The target is a DUF2795 domain-containing protein from the Terrabacteria group, possibly a single domain of the full protein.

Target sequence: MIMKQMWDKETQTHLREHMRWPATGKAILEACNLMAHVPEADRTRAKQKLNPTKTYRSVDDAMADLNR

Starting nanobody, numbered sequentially rather than by an antibody scheme: QVQLQESGGGLVQAGGSLRLSCAASGRTSRIVAMGWFRQAPGKEREFVAAISLLGGTTKYVDSVKGRFTISRDNSKNTVYLEMNSLKPEDTAVYYCGAMERYRGGLTNPEDYDYWGQGTQVTVSS

Structure prediction before any mutation:
Amino acid sequence: MIMKQMWDKETQTHLREHMRWPATGKAILEACNLMAHVPEADRTRAKQKLNPTKTYRSVDDAMADLNR
Amino acid sequence: QVQLQESGGGLVQAGGSLRLSCAASGRTSRIVAMGWFRQAPGKEREFVAAISLLGGTTKYVDSVKGRFTISRDNSKNTVYLEMNSLKPEDTAVYYCGAMERYRGGLTNPEDYDYWGQGTQVTVSS
Repeated sequence: MIMKQMWDKETQTHLREHMRWPATGKAILEACNLMAHVPEADRTRAKQKLNPTKTYRSVDDAMADLNR
Repeated sequence: QVQLQESGGGLVQAGGSLRLSCAASGRTSRIVAMGWFRQAPGKEREFVAAISLLGGTTKYVDSVKGRFTISRDNSKNTVYLEMNSLKPEDTAVYYCGAMERYRGGLTNPEDYDYWGQGTQVTVSS
């Protein structure tokens, strides 16, 4: 069984489609709190793992930090 | 393209109420948030209230909390600003803004992509 990778695919799609990139970790956290259907687990993992002042170039760039 | 049309402004006595409307038309399916900003003569455009259309979260500047309510009509891509207990300090041109992509929170006017022409609100003593 493959361990689930953060974020959910729906969250990834919303961030790709509705977020301006590049974005700081703070901006990503704020945007996640403004979107419907971002699960609490996805928000919590981002808060724990993203650097609020680091600039991420894409969803995939941010996900590298989430899944370390 | 998106067009925004504000309405509902006017002259009202202190303590009075007004309801502003902002109707969005055009290619509105990509709008993620709408907000109200105001500008008094000689001042920069100030955040008043905003609503995230994807989640329903609202934000207000502290000076209007408890007096102003932002809401939306899902069927019309319209947002409203219900303004109660109006003060002379609320006098300004009120602008509706719309945002296609989140760039953080909702309060920075530079993050909004479309603007209406504004509606004057004047609150007399």

All structures and shifts in binding come from computed predictions of each variant's interface, not from experiment.

The first design makes the change Gly104Arg in the nanobody's CDR3, and predicted affinity falls sharply. Gly104 lies close to the target's Met19, Ala27, Glu30, Ala31 and Leu34, only grazing them. With arginine there, the model finds no reliable way to dock the nanobody. Although Glu30 offers an opposite charge, the space probably cannot hold so long a side chain. The starting sequence remains the running best.

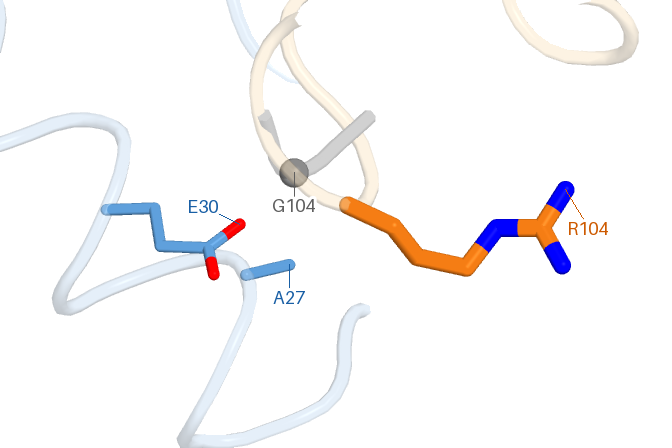
Gly104Arg beside the target's Ala27 and Glu30, with the old side chain in gray, the new one in orange and target residues in blue. The close-ups each come from a single predicted structure, whose polar contacts are dashed; the text follows the consensus of the predictions, so the two can differ.

With Tyr102Phe, also in CDR3, predicted affinity increases. Both residues make backbone hydrogen bonds to the target's His18 and Arg20, and both pack against its His18, Ala31, Leu34 and Met35. That patch is largely nonpolar, so removing the tyrosine hydroxyl may avoid the cost of burying a polar group. The gain comes even though the nanobody's Gly55 and Arg101 lose hydrogen bonds to the backbone of target Leu34 and Glu17, respectively. This design becomes the running best.

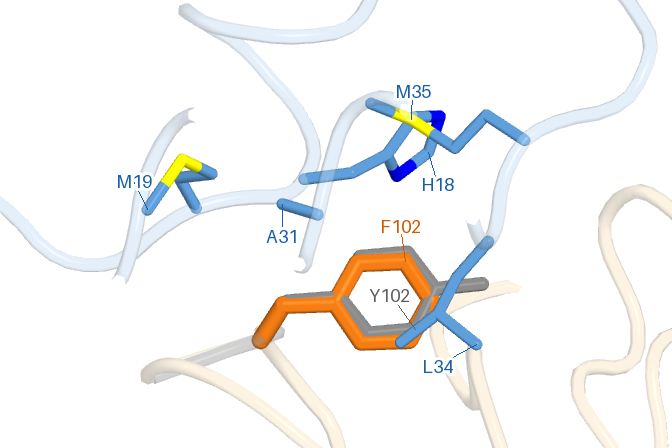
Tyr102Phe among the target's His18, Met19, Ala31, Leu34 and Met35.

Arg103Tyr leaves predicted affinity essentially unchanged. The nanobody's Arg103 rests against the target's Arg20, bringing two positive charges together. Tyrosine keeps the packing and removes the like charge, but this exchange is apparently not enough to help. The change is not carried forward.

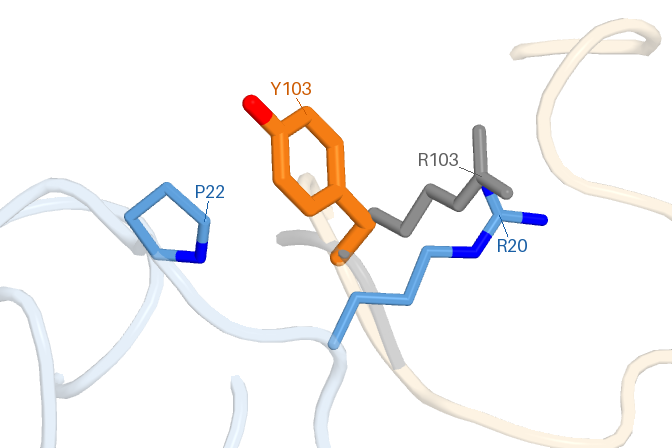
Arg103Tyr near the target's Arg20 and Pro22.

Ser52Asn and Leu54Phe, made together in CDR2, are predicted to impair binding severely. In the running best, Ser52 lies against the target's Leu34 and hydrogen-bonds to its backbone. Leu54 packs against target His18 and Met35 and shares a backbone hydrogen bond with Ala36. Both replacements are larger, and no dependable complex emerges. Either could crowd this part of the interface, and both are discarded.

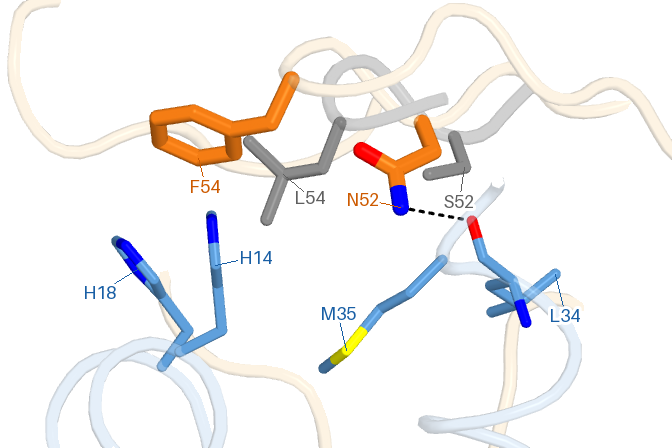
Ser52Asn and Leu54Phe with the target's His14, His18, Leu34 and Met35.

The design combining Gly55Ile in CDR2 with Arg103Ser in CDR3 comes out ahead in the prediction. Gly55 only brushes the target's Leu34 and Ala36, whereas isoleucine lies across Leu34, Met35, Ala36 and His37, covering a mostly nonpolar stretch where a helix gives way to a loop. Ser103 replaces the like-charge encounter with a hydrogen bond to target Arg20. The nanobody's Leu54 gives up its backbone hydrogen bond to Ala36.

Both the wider packing and the new hydrogen bond are plausible sources of the gain, and neither change is tested alone. The running best now carries Tyr102Phe, Gly55Ile and Arg103Ser.

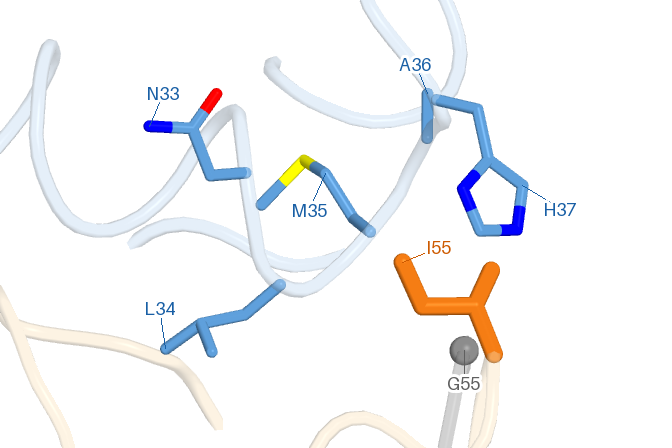
Gly55Ile along the target's Asn33, Leu34, Met35, Ala36 and His37.

Predicted affinity decreases steeply when Arg101Tyr is paired with Gly104Arg. In the running best, Arg101 once again hydrogen-bonds to the backbone of target Glu17 while packing against His18, Met19 and Arg20. Tyrosine preserves the packing but not the bond, and Arg104 merely skims target Glu30. Elsewhere, Ile55 loses touch with the target's Ala36 and His37, and Phe102 with its Ala31, suggesting that the nanobody sits less snugly. Gly104Arg is already damaging by itself, so the cost of Tyr101 is uncertain. Neither change is kept.

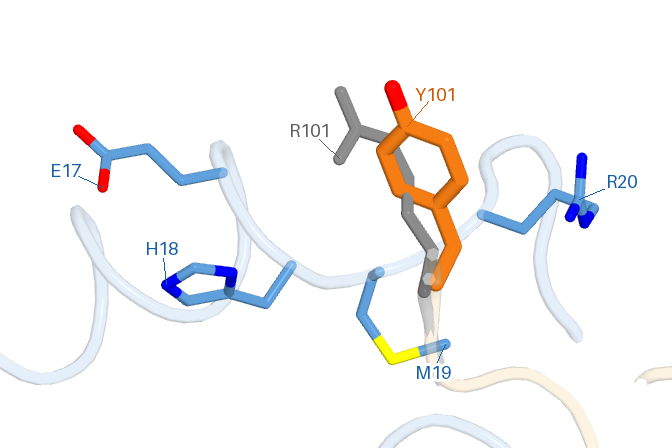
Arg101Tyr against the target's Glu17, His18, Met19 and Arg20.

Ser52Asp with Ser103Tyr comes out far behind in the prediction. The two serines hydrogen-bond to the target's Leu34 backbone and Arg20, respectively, and without them the model cannot place the nanobody with confidence. Tyrosine at 103 is tolerated in an earlier design, which casts more suspicion on Asp52, although the background differs. A charged aspartate would sit poorly against a leucine, and it cannot donate a hydrogen bond as serine can. Both serines stay.

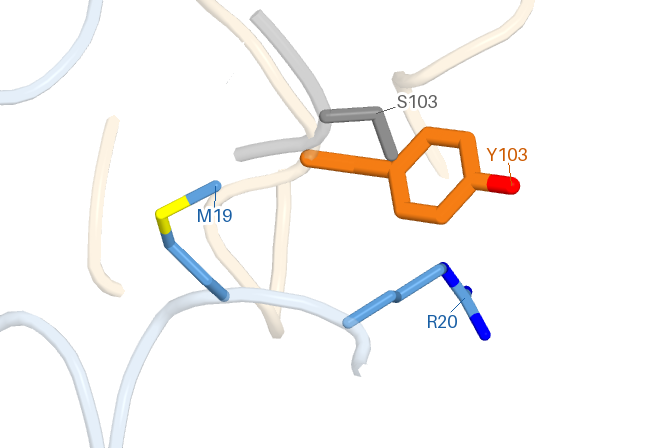
Ser103Tyr beside the target's Met19 and Arg20.

When Leu54Phe accompanies Phe102Trp, predicted affinity falls a long way. The nanobody's Leu54 and Phe102 both pack against the target's His18 and Met35, so this design enlarges two side chains that share one surface. No convincing bound arrangement results. Overcrowding is a reasonable explanation, though it cannot be assigned to either residue, and the running best is unchanged.

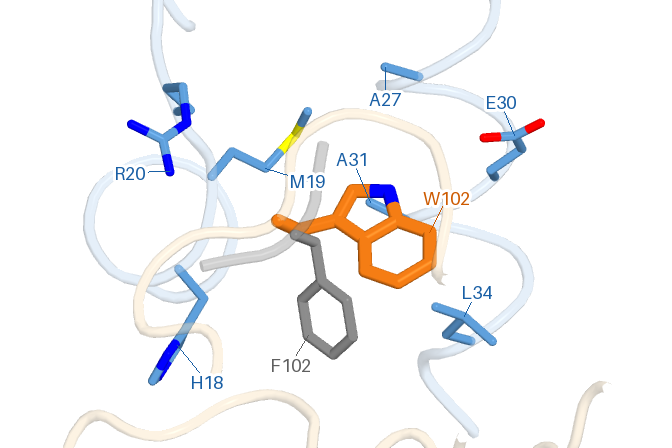
Phe102Trp with the target's His18, Met19, Arg20, Ala27, Glu30, Ala31 and Leu34.

Arg101His together with the reversion Phe102Tyr is predicted to impair binding greatly. The model gives no trustworthy complex from which to read new contacts. Histidine is shorter than arginine and mostly uncharged, so it may fail to reach the backbone of target Glu17, while tyrosine returns a hydroxyl to the nonpolar patch. Because earlier designs dock with Tyr102, the histidine or the combination is the likelier cause. Neither change is retained.

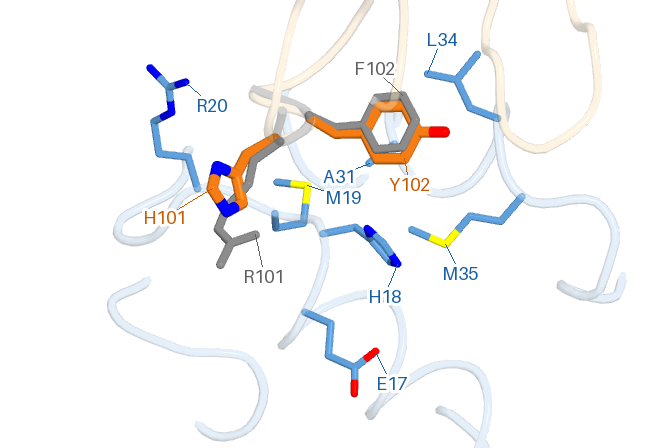
Arg101His and Phe102Tyr near the target's Glu17, His18, Met19, Arg20, Ala31, Leu34 and Met35.

For Arg101Met with Phe102Ile, predicted affinity again decreases sharply, and the nanobody's position becomes uncertain. Methionine offers a long flexible chain but lacks the hydrogen-bond donors that arginine can present to the target's Glu17 backbone. Isoleucine is hydrophobic, but its short branched shape may not cover the surface from target His18 to Met35 as a flat ring does. The running best keeps Arg101 and Phe102.

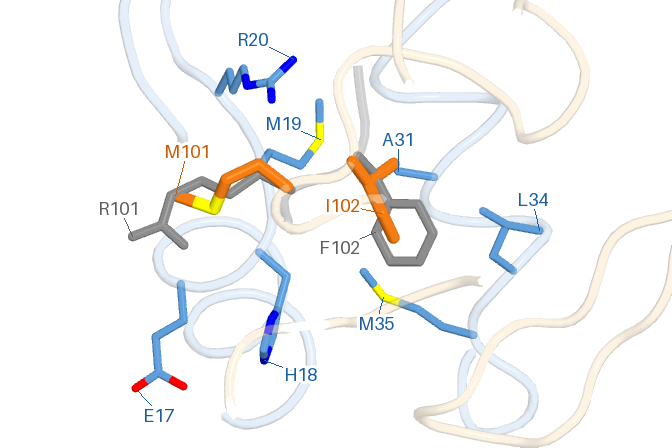
Arg101Met and Phe102Ile with the target's Glu17, His18, Met19, Arg20, Ala31, Leu34 and Met35.

The single CDR3 change Leu106Ile comes out behind in the prediction. Leucine and isoleucine both pack against the target's Leu34, so the contacts do not explain the loss. Isoleucine branches closer to the backbone, which could subtly alter the fit or the shape of the loop. Leu106 stays in place.

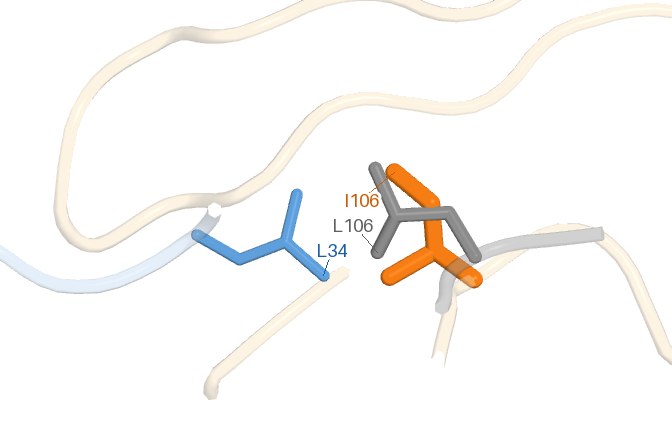
Leu106Ile next to the target's Leu34.

Phe102Val plus Leu106Val makes predicted affinity fall heavily. In the running best, both nanobody residues press against target Leu34, and Phe102 also reaches His18, Ala31 and Met35. With two valines, the model settles on no reliable complex. Shortening both side chains probably leaves too little nonpolar surface to hold CDR3 against the target, and the design is set aside.

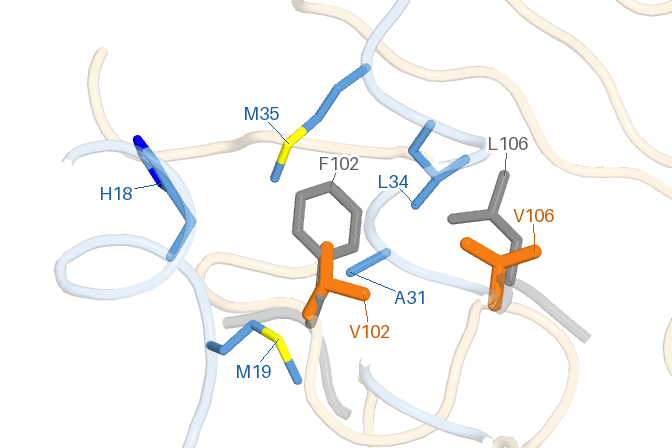
Phe102Val and Leu106Val facing the target's His18, Met19, Ala31, Leu34 and Met35.

A design with Gly105Trp and Leu106Val is predicted to impair binding markedly. The backbone of Gly105 hydrogen-bonds to the target's Glu30, and tryptophan trades that bond for packing against Glu30 and Leu34. Val106 scarcely reaches Leu34, and the nanobody's Ile55 loses contact with target His37. The added bulk does not appear to make up for what is lost, though the two changes cannot be weighed separately. Both are dropped.

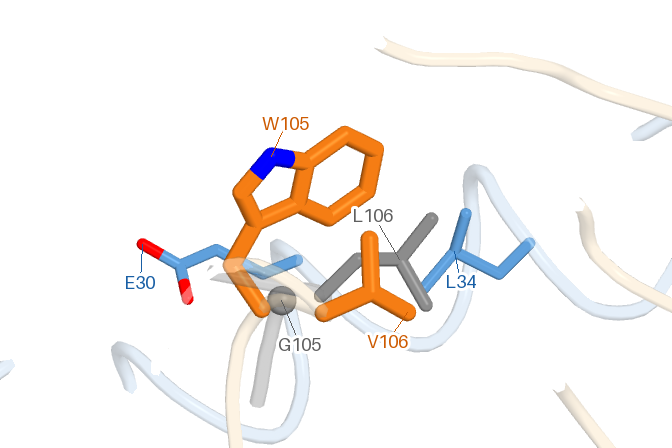
Gly105Trp and Leu106Val beside the target's Glu30 and Leu34.

Predicted affinity decreases greatly with Ser52Thr and Leu106Asn. Both new residues still touch the target's Leu34, but Thr52 lacks the serine's hydrogen bond to its backbone, and Asn106 sets a polar amide against its hydrocarbon side chain. CDR2 also loses packing between Leu54 and target Met35, Ile55 and target His37, and Thr57 and target Leu34. Threonine's extra methyl group may nudge that loop away, although Asn106 could account for much of the loss. The running best stands.

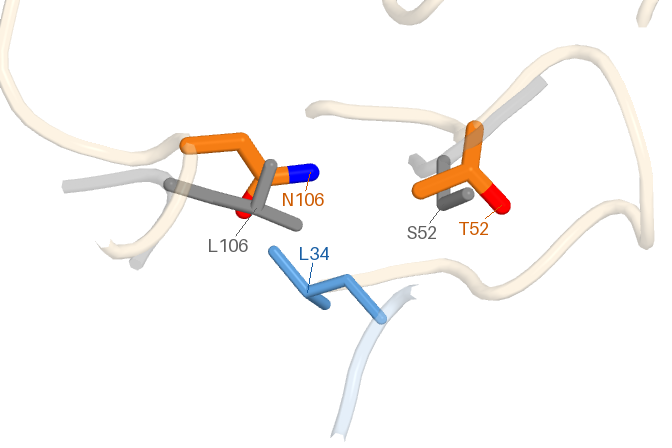
Ser52Thr and Leu106Asn around the target's Leu34.

Phe102Asp, made alone, comes out far behind in the prediction. The phenyl ring that spans the target's His18, Ala31, Leu34 and Met35 gives way to a short, charged side chain, and no credible docking remains. Aspartate would leave much of the patch uncovered and would have to shed water to sit there. With no accompanying change, this result points directly to the importance of position 102, where phenylalanine is retained.

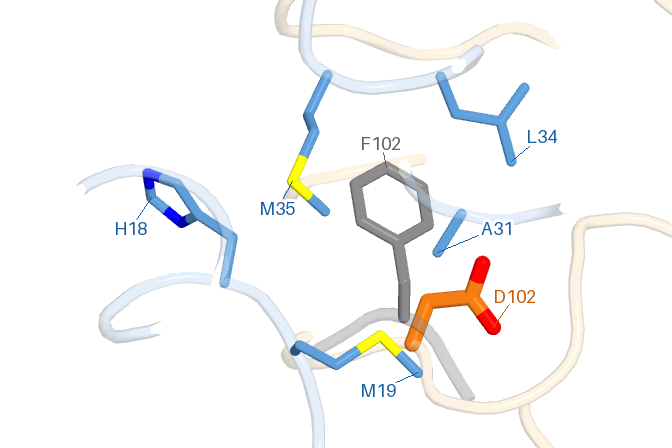
Phe102Asp, laid onto the earlier design's pose, with the target's His18, Met19, Ala31, Leu34 and Met35.

With Ile55Val and Phe102Leu, predicted affinity falls steeply. Val55 still packs against the target's Leu34, Met35 and Ala36 but no longer reaches His37. Leu102 keeps the backbone hydrogen bonds to target His18 and Arg20 and the packing against Ala31, Leu34 and Met35, but loses the packing against His18. Each smaller side chain thus gives up a histidine contact, which suggests that reach and shape matter as well as hydrophobicity. Neither change is adopted.

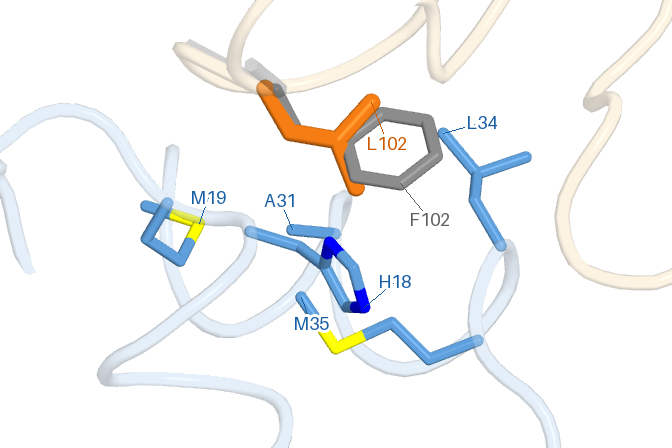
Phe102Leu among the target's His18, Met19, Ala31, Leu34 and Met35.

The best design overall carries Gly55Ile, Tyr102Phe and Arg103Ser. It comes out far ahead of the starting nanobody in the prediction, and its interface is modelled with confidence.

Final sequence: QVQLQESGGGLVQAGGSLRLSCAASGRTSRIVAMGWFRQAPGKEREFVAAISLLIGTTKYVDSVKGRFTISRDNSKNTVYLEMNSLKPEDTAVYYCGAMERFSGGLTNPEDYDYWGQGTQVTVSS

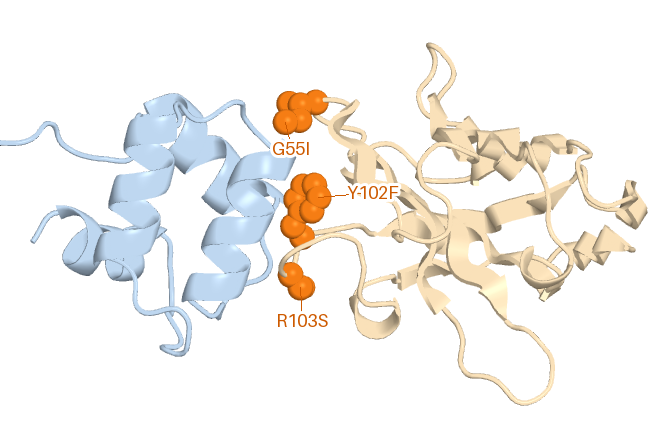
The final complex, with the target in pale blue, the nanobody in pale orange and the side chains that differ from the start as orange spheres.

Against this target, the predictions favor a binder that closely covers the mostly nonpolar surface formed by His18, Ala31, Leu34 and Met35. The nanobody's Phe102 is central, and its plain aromatic ring is preferred to tyrosine and, by far, to aspartate. Around it, Leu54 packs against target His18 and Met35, Val32 in CDR1 touches His18, and Thr57 and Leu106 meet Leu34, with leucine favored over isoleucine at 106. Ile55 extends the coverage to target Ala36 and His37.

At the edges, the favored design supplies well-placed polar groups. The small Ser52 hydrogen-bonds to the backbone of target Leu34, the long Arg101 to that of Glu17, and the backbone of Gly105 to Glu30. The target's Arg20 is met by a hydrogen bond from Ser103 and a salt bridge from Asp113.

The predictions argue most directly against arginine in the close quarters of position 104 and a negative charge at 102. They also disfavor designs that replace Ser52 or Arg101, enlarge Leu54 or Gly105, or make the hydrophobic side chains at 55, 102 and 106 smaller, although those lessons rest on paired changes and are less certain for any one position.